An arginine projects from a β-strand of the target, a YceI family protein from Chitinophagia, offering a charged tip and a long aliphatic stem to the helices of a 66-residue minibinder. Around it lie other strand residues, both hydrophobic and polar, with loops and a short stretch of helix at the margins. The structures and outcomes discussed here are all computed, and no affinity measurement supports them.

The target sequence, which may cover only one domain of the protein, is: MSIRIFTTLLFILCTQAIFAQKNYSTTSAQVRFIAQDDSDIDALNKAAVCRLQSNGDLSFIMLIKDFKFEMADMQKHFNEEYMESDQFPRAFFNGKITNFNTVNFSKDGKYPVNVSGVMQVHGVKKAMETTGIIEIKGGVPKASAQFVVRLKDFKIGGILIKFVADEMNIDVVAAF

The starting binder is: MAAEIETIGDLFEAMMSSSDELYRRAARALVEGDSEDPEYREVLDLMFSGDDEAKRAFRERLRAER

Folding the sequences together gives this model.
Amino acid sequence: MSIRIFTTLLFILCTQAIFAQKNYSTTSAQVRFIAQDDSDIDALNKAAVCRLQSNGDLSFIMLIKDFKFEMADMQKHFNEEYMESDQFPRAFFNGKITNFNTVNFSKDGKYPVNVSGVMQVHGVKKAMETTGIIEIKGGVPKASAQFVVRLKDFKIGGILIKFVADEMNIDVVAAF
Amino acid sequence: MAAEIETIGDLFEAMMSSSDELYRRAARALVEGDSEDPEYREVLDLMFSGDDEAKRAFRERLRAER
Repeated sequence: MSIRIFTTLLFILCTQAIFAQKNYSTTSAQVRFIAQDDSDIDALNKAAVCRLQSNGDLSFIMLIKDFKFEMADMQKHFNEEYMESDQFPRAFFNGKITNFNTVNFSKDGKYPVNVSGVMQVHGVKKAMETTGIIEIKGGVPKASAQFVVRLKDFKIGGILIKFVADEMNIDVVAAF
Repeated sequence: MAAEIETIGDLFEAMMSSSDELYRRAARALVEGDSEDPEYREVLDLMFSGDDEAKRAFRERLRAER
């Protein structure tokens, strides 16, 4: 009699553990960059594709032409002269949230996280590490990070780069 | 004259397209599709990789299998 009850309870506990693992994706992640010394360089991309897997793997892809500037002339220079978006139409990030196991999806809150991976921009790959936040609300994550990128690390510009700050503040938000 | 996306191969070719509209449709279909399908997952991984050699190898495999 008691053995059957025990076996049934164990089965229920096992099935609940399986439901705790989930992958997340969005086609509407936001990436903004602002030049540190030139406030006219301010662009927002609202169509980045982001994937966050249950094991903490984190990936982004975005079209360079989806970055929008207030000034059409600046957007044209960005695409044609800086990023060369006809040749290099996409930016990529592939990495991992290295402390993902500290994020409790069952408890609302903001969890500081460490991100490590490889960024590919303008055809150039560069390893990067940064910190960010995973906010859990009702079991749903929202990822955000702010960091600095140097254009020269991605061979962006040349003669023209001397009129634009080299360092860009990057703000990333992915709501799943 | 919208292109039809009916197979995994169609999704892959849309991801490789220079058409921004077709790329966005394919990206949405790929990330919102069934991730448990091994071929679907392979195309998803290729989408994020930025690895042109791997993409070329995958295209050749699709052609061999028809």

The arginine is target R51, and the binder's third helix lies across it and the nearby I61. The second helix runs from target S25 and T27 to L63 and D66, while the binder's backbone near the end of the first helix hydrogen-bonds to target R90. Each variant is made from the best design so far and compared with it.

The first substitution is F48→A, in the binder's third helix. The phenylalanine rests against target V49, R51, S59, F60 and I61, and its backbone hydrogen-bonds to N94. The variant is predicted to bind far more weakly, and the binder can no longer be placed reliably on the target. A methyl group probably leaves too much of this patch uncovered, so F48 is retained.

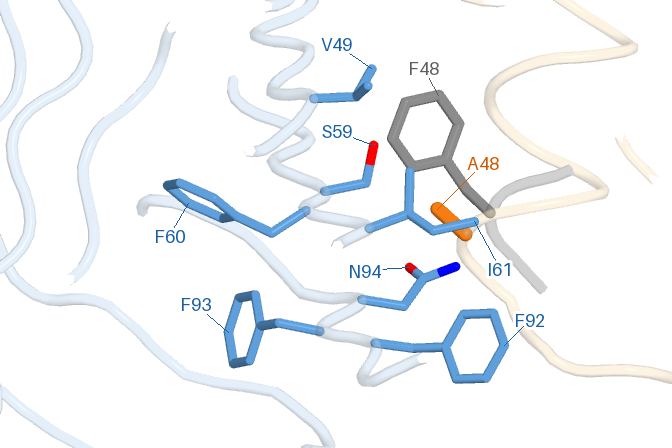
F48→A beside target V49, S59, F60, I61 and N94, with the old side chain in gray, the new one in orange and target residues in blue. These views use one predicted model apiece and draw its polar contacts as dashes; only those that persist from model to model count as bonds in the text.

In the second helix, R24→Y replaces an arginine that forms a salt bridge with target D66. This variant ranks worse and is set aside. Its docking is too uncertain to assign new contacts, but tyrosine has no charge to offer the aspartate, and losing that pairing is a plausible cause.

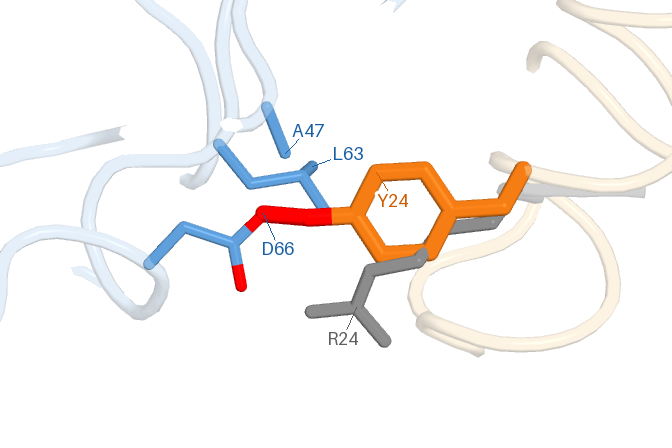
R24→Y with target A47, L63 and D66.

The next variant combines R41→T, L44→E and F48→W in the third helix. Binder R41 lies near the like-charged target R51, L44 leans on that same arginine, and F48 covers the adjoining strand patch. Predicted binding is greatly reduced, with no dependable arrangement of the complex. Tryptophan may be too bulky, or glutamate a poor substitute for a nonpolar contact, but the effects cannot be separated. None of the three is kept.

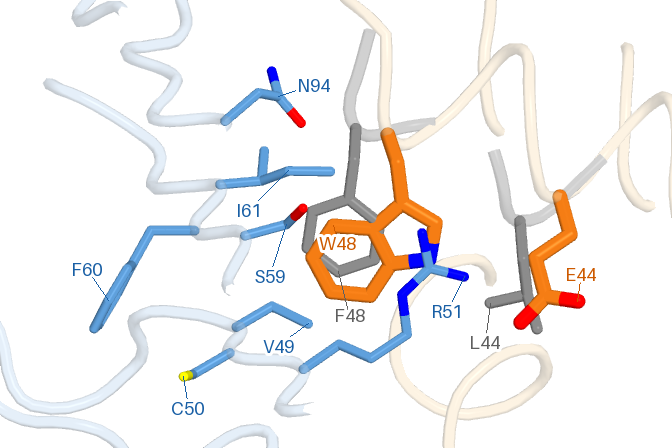
F48→W and L44→E among target V49, R51, S59, F60, I61 and N94.

V31→E alters a second-helix valine that sits against target S25. The substitution is expected to hurt badly, and it leaves the binder's position unresolved. A carboxylate is costly to strip of water, and the nearby serine and threonines may not compensate for it. Valine stays.

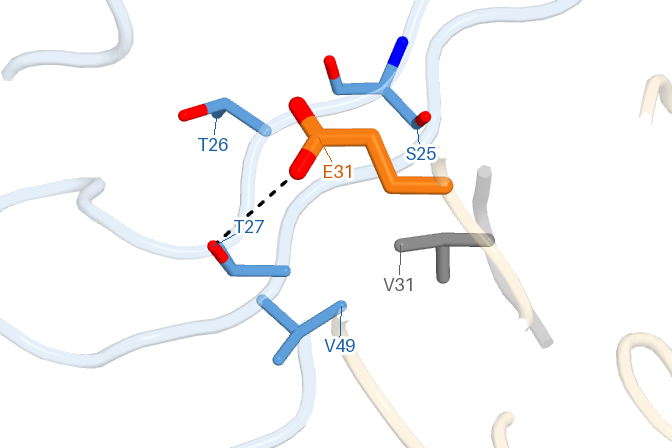
V31→E near target S25, T26, T27 and V49.

Toward the other end of that helix, D20→F exchanges an aspartate in contact with target L63 for an aromatic ring. Predicted binding is essentially unchanged. The phenylalanine still meets L63 and also reaches D66, but a ring may gain little along such a charged margin. The substitution is not adopted.

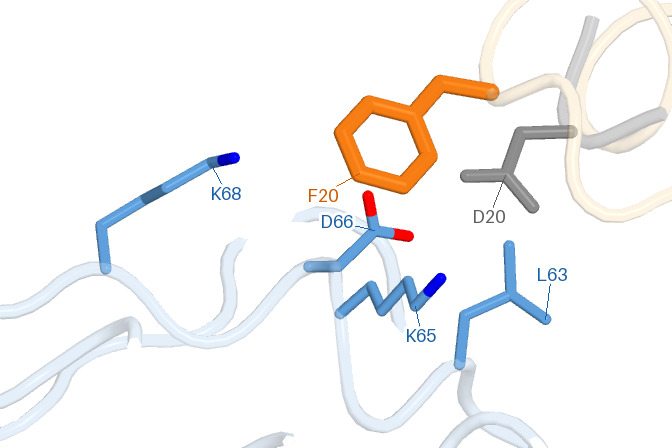
D20→F alongside target L63, K65, D66 and K68.

R41→D reverses the charge of the binder residue that lies close to target R51. The variant ranks about level with the starting design, which remains the reference. The aspartate makes no lasting contact with the target, although binder R24 now touches L63. Position 41 is probably exposed enough to water that the original repulsion costs little.

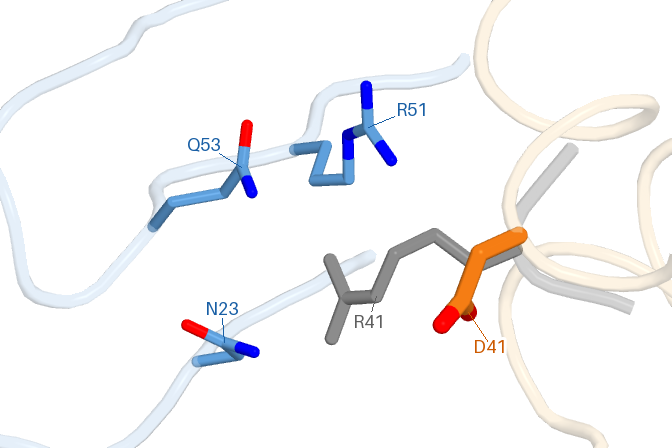
R41→D with target N23, R51 and Q53.

With A27→Y, a large side chain replaces a second-helix alanine that only grazes target T27 and V49. The binder is predicted to bind much more weakly, and no trustworthy complex emerges. The alanine's light contact need not mean there is room to spare: the helix probably passes too close to the strands to admit a ring. Alanine is retained.

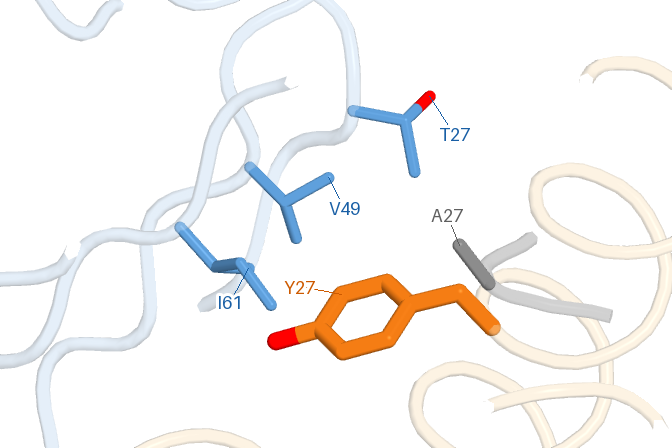
A27→Y facing target T27, V49 and I61.

L44→M swaps the binder leucine lying against target R51 for another hydrophobic residue of similar size. This variant ranks far worse, its placement on the target becomes uncertain, and it is discarded. The contacts do not explain so large an effect, though branched leucine may hold the arginine or the binder's own helices in place better than flexible methionine.

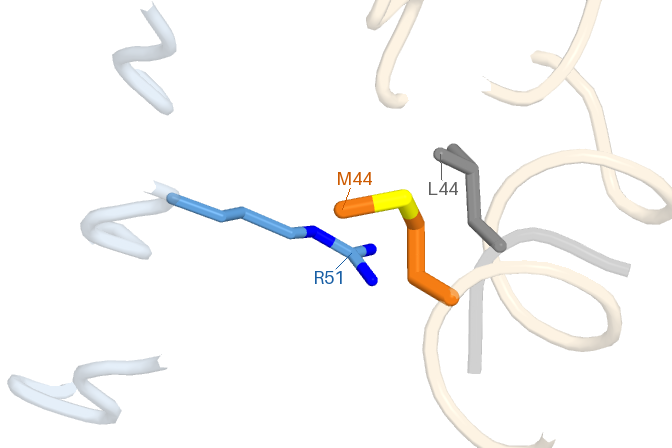
L44→M beside target R51, with the variant superimposed on the earlier design's pose.

Another variant brings together V31→T, S49→N and G50→A. Binder V31 contacts target S25, while S49, in the third helix, brushes target N94 and Q120, and G50, in the following loop, brushes F92 and Q120. Together the substitutions are expected to hurt severely, and the model settles on no clear binding mode. Added polarity at 31 or crowding at the turn could be responsible, but no single change can be blamed. All three are dropped.

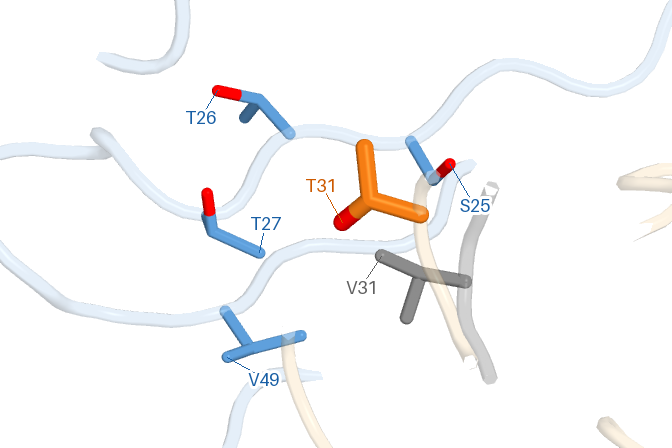
V31→T next to target S25, T26, T27 and V49.

M47→Q changes a third-helix methionine that lies on target I61. Predicted binding falls sharply, and the docking is again unreliable. Glutamine has a similar length but ends in a polar amide, for which an isoleucine offers no hydrogen-bonding partner. The position seems to need a nonpolar side chain, and methionine remains.

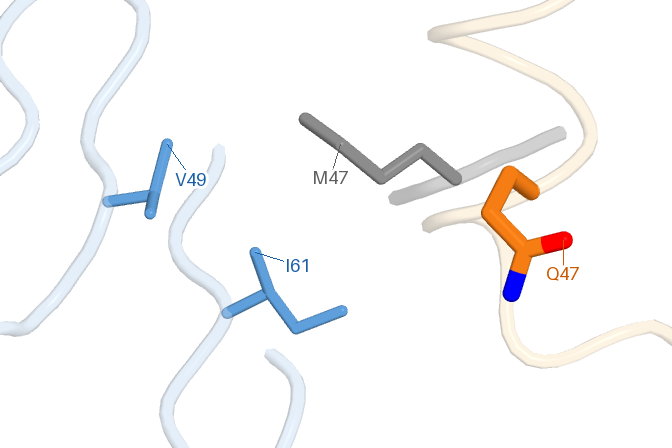
M47→Q near target V49 and I61, with the variant overlaid on the earlier design's pose.

F48→L returns to the binder phenylalanine that spans target V49, R51, S59, F60 and I61. The variant is predicted to bind more tightly and becomes the best design so far. Leucine keeps the contacts with R51, S59 and I61 and the backbone hydrogen bond to N94, while those with V49 and F60 lapse. Given the result with alanine, the patch appears to need hydrophobic bulk, but a branched aliphatic group may seat the helix more comfortably than a rigid ring.

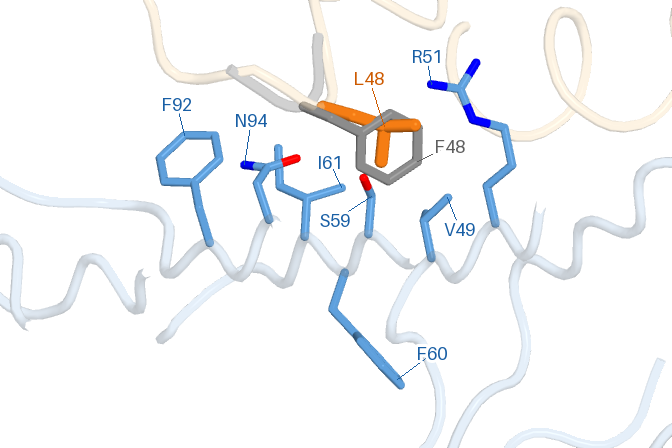
F48→L among target V49, R51, S59, F60, I61 and N94.

On this leucine-bearing design, A54→K adds a charge at a fourth-helix position with no persistent target contact. The ranking hardly moves, and the substitution is left out. The lysine likewise finds no partner, presumably because it points into solvent. Elsewhere, binder Y23 loses a contact with target I61 at no evident cost.

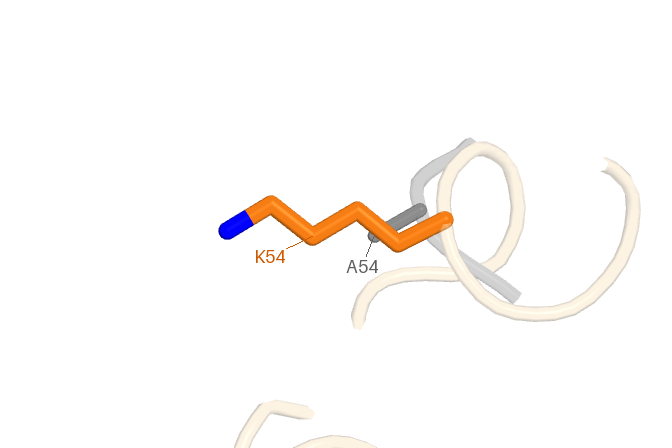
A54→K, with no target residue near enough to be drawn.

Y23→F removes the hydroxyl from a second-helix tyrosine that nestles against target I61, L63 and R90. Predicted binding is improved, and the phenylalanine is carried forward together with L48. The ring touches the same residues as before, so the contacts alone do not account for the gain. One likely explanation is that the hydroxyl was partly buried in hydrophobic surroundings without a good hydrogen bond.

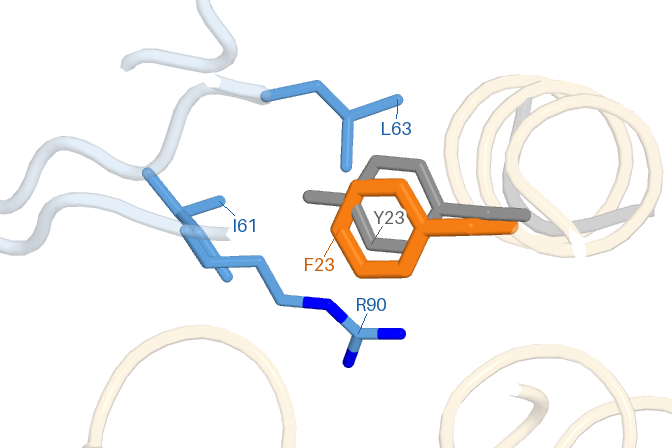
Y23→F against target I61, L63 and R90.

D20→Q, D34→V and K55→M are then introduced together. Binder D20 touches target L63, D34 has no regular target partner, and K55, in the fourth helix, sits near the like charge of target R90. The variant ranks better, and all three substitutions enter the best design so far. Q20 lies along target K65 and D66 and hydrogen-bonds to K68, M55 settles on F92, and V34 remains out of contact. The backbone hydrogen bonding to R90 passes from binder M15 and S17 to M16, whose side chain also meets that arginine, and F23 trades R90 for target V49. The new hydrogen bond and the exchange of a repulsion for a hydrophobic contact are both plausible contributors, but neither is tested alone.

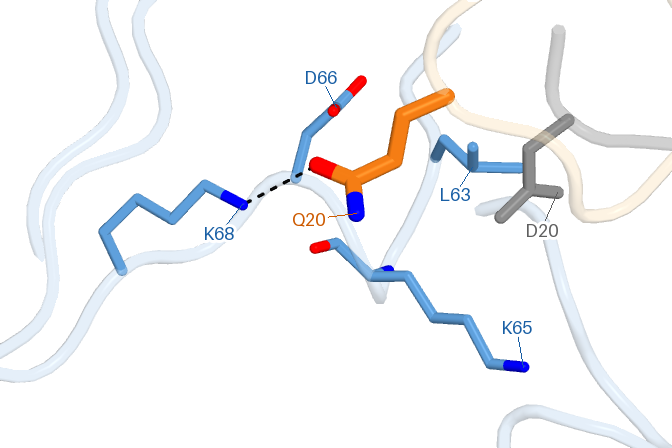
D20→Q with target L63, K65, D66 and K68.

G50→F places a ring on the binder's loop glycine, whose backbone now hydrogen-bonds to target Q120. This variant is predicted to bind far more weakly and is not kept. The phenylalanine reaches target F92, N94 and V118, and its backbone bonds to K125 instead. Meanwhile, binder S49 loses its backbone hydrogen bond to N94 and M55 leaves F92. The ring seems to win its contacts by displacing its neighbors, and the turn may also need glycine's conformational freedom.

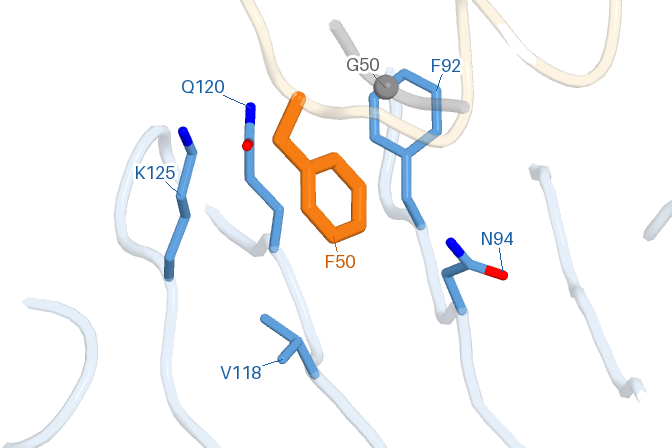
G50→F amid target F92, N94, V118, Q120 and K125.

E6→K, M16→A and S18→A modify the binder's first helix and the loops on either side. E6 stands clear of the target, M16 meets target R90 through both backbone and side chain, and S18 skims L63, K65 and P89. There is no appreciable change in predicted binding, so the set is not adopted. K6 remains free, A16 keeps only the backbone hydrogen bond, and A18 lightly touches L63, P89 and R90. Binder M15 gains target I61 and S17 bonds to R90, while M47 loses I61 and M55 loses F92. These gains and losses may roughly cancel.

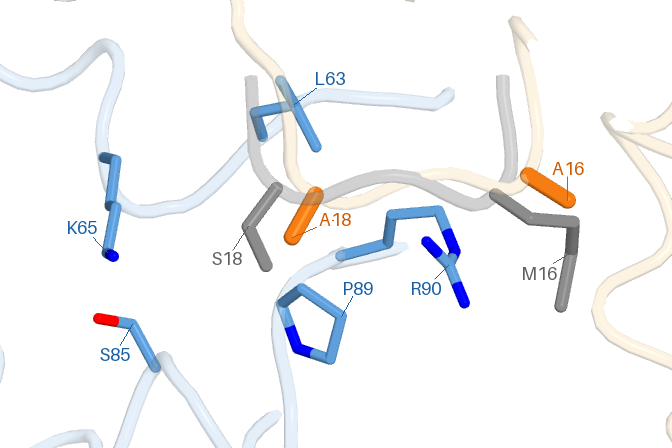
S18→A and M16→A near target L63, K65, P89 and R90.

L46→V shortens a third-helix leucine that makes no sustained contact with the target. The variant ranks about the same, and leucine is left in place. Valine does not engage the target either, which suggests that this side of the helix contributes little directly.

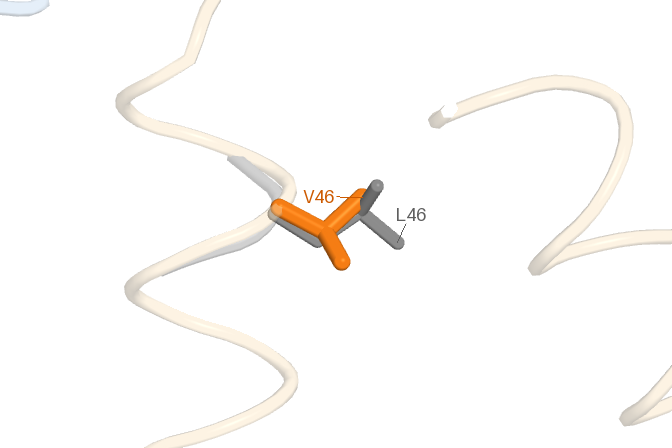
L46→V, with no target residue within drawing range.

The best design overall carries D20→Q, Y23→F, D34→V, F48→L and K55→M. It ranks far better than the starting binder, and its interface is predicted with confidence.

Its sequence is: MAAEIETIGDLFEAMMSSSQELFRRAARALVEGVSEDPEYREVLDLMLSGDDEAMRAFRERLRAER

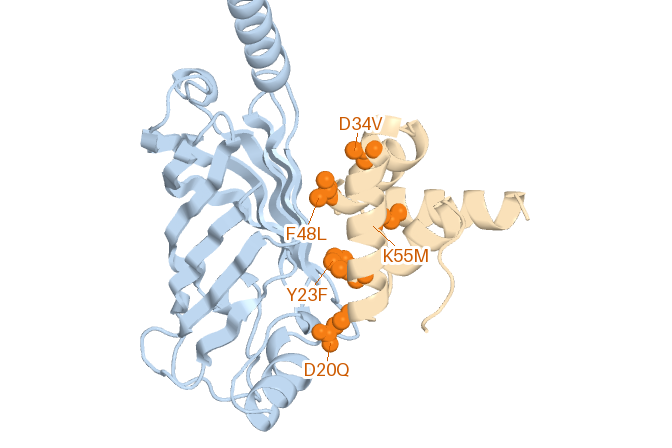
The final complex, with the target in pale blue, the binder in pale orange and the side chains that differ from the start as orange spheres.

The predictions favor a binder that covers the strand surface around target I61 with well-fitted hydrophobic side chains. Leucine at 48 lies over target R51, S59, F60 and I61, methionine at 47 meets I61, and phenylalanine at 23 spans V49, I61, M62 and L63. Nearby, the preferred residues are alanine at 27, valine at 31 against target S25 and T27, and leucine at 44.

Polar interactions surround this center. Binder D45 pairs with target R51 throughout the starting and final models, though it is never varied, and the backbone at 16, 48, 49 and 50 hydrogen-bonds to target R90, N94 and Q120. Glutamine at 20, bonded to target K68, and methionine at 55, against F92, are favored as part of a group with V34. Arginine at 24 outperforms tyrosine, although its initial salt bridge is not among the final contacts.

The changes to avoid, by these predictions, are large rings at 27 or 50, a charge at 31, a polar amide at 47, methionine at 44 and truncation to alanine at 48. Positions 41, 46 and 54 tolerate the single substitutions tried but gain nothing from them. On this target, a close fit appears to matter more than simply touching more residues.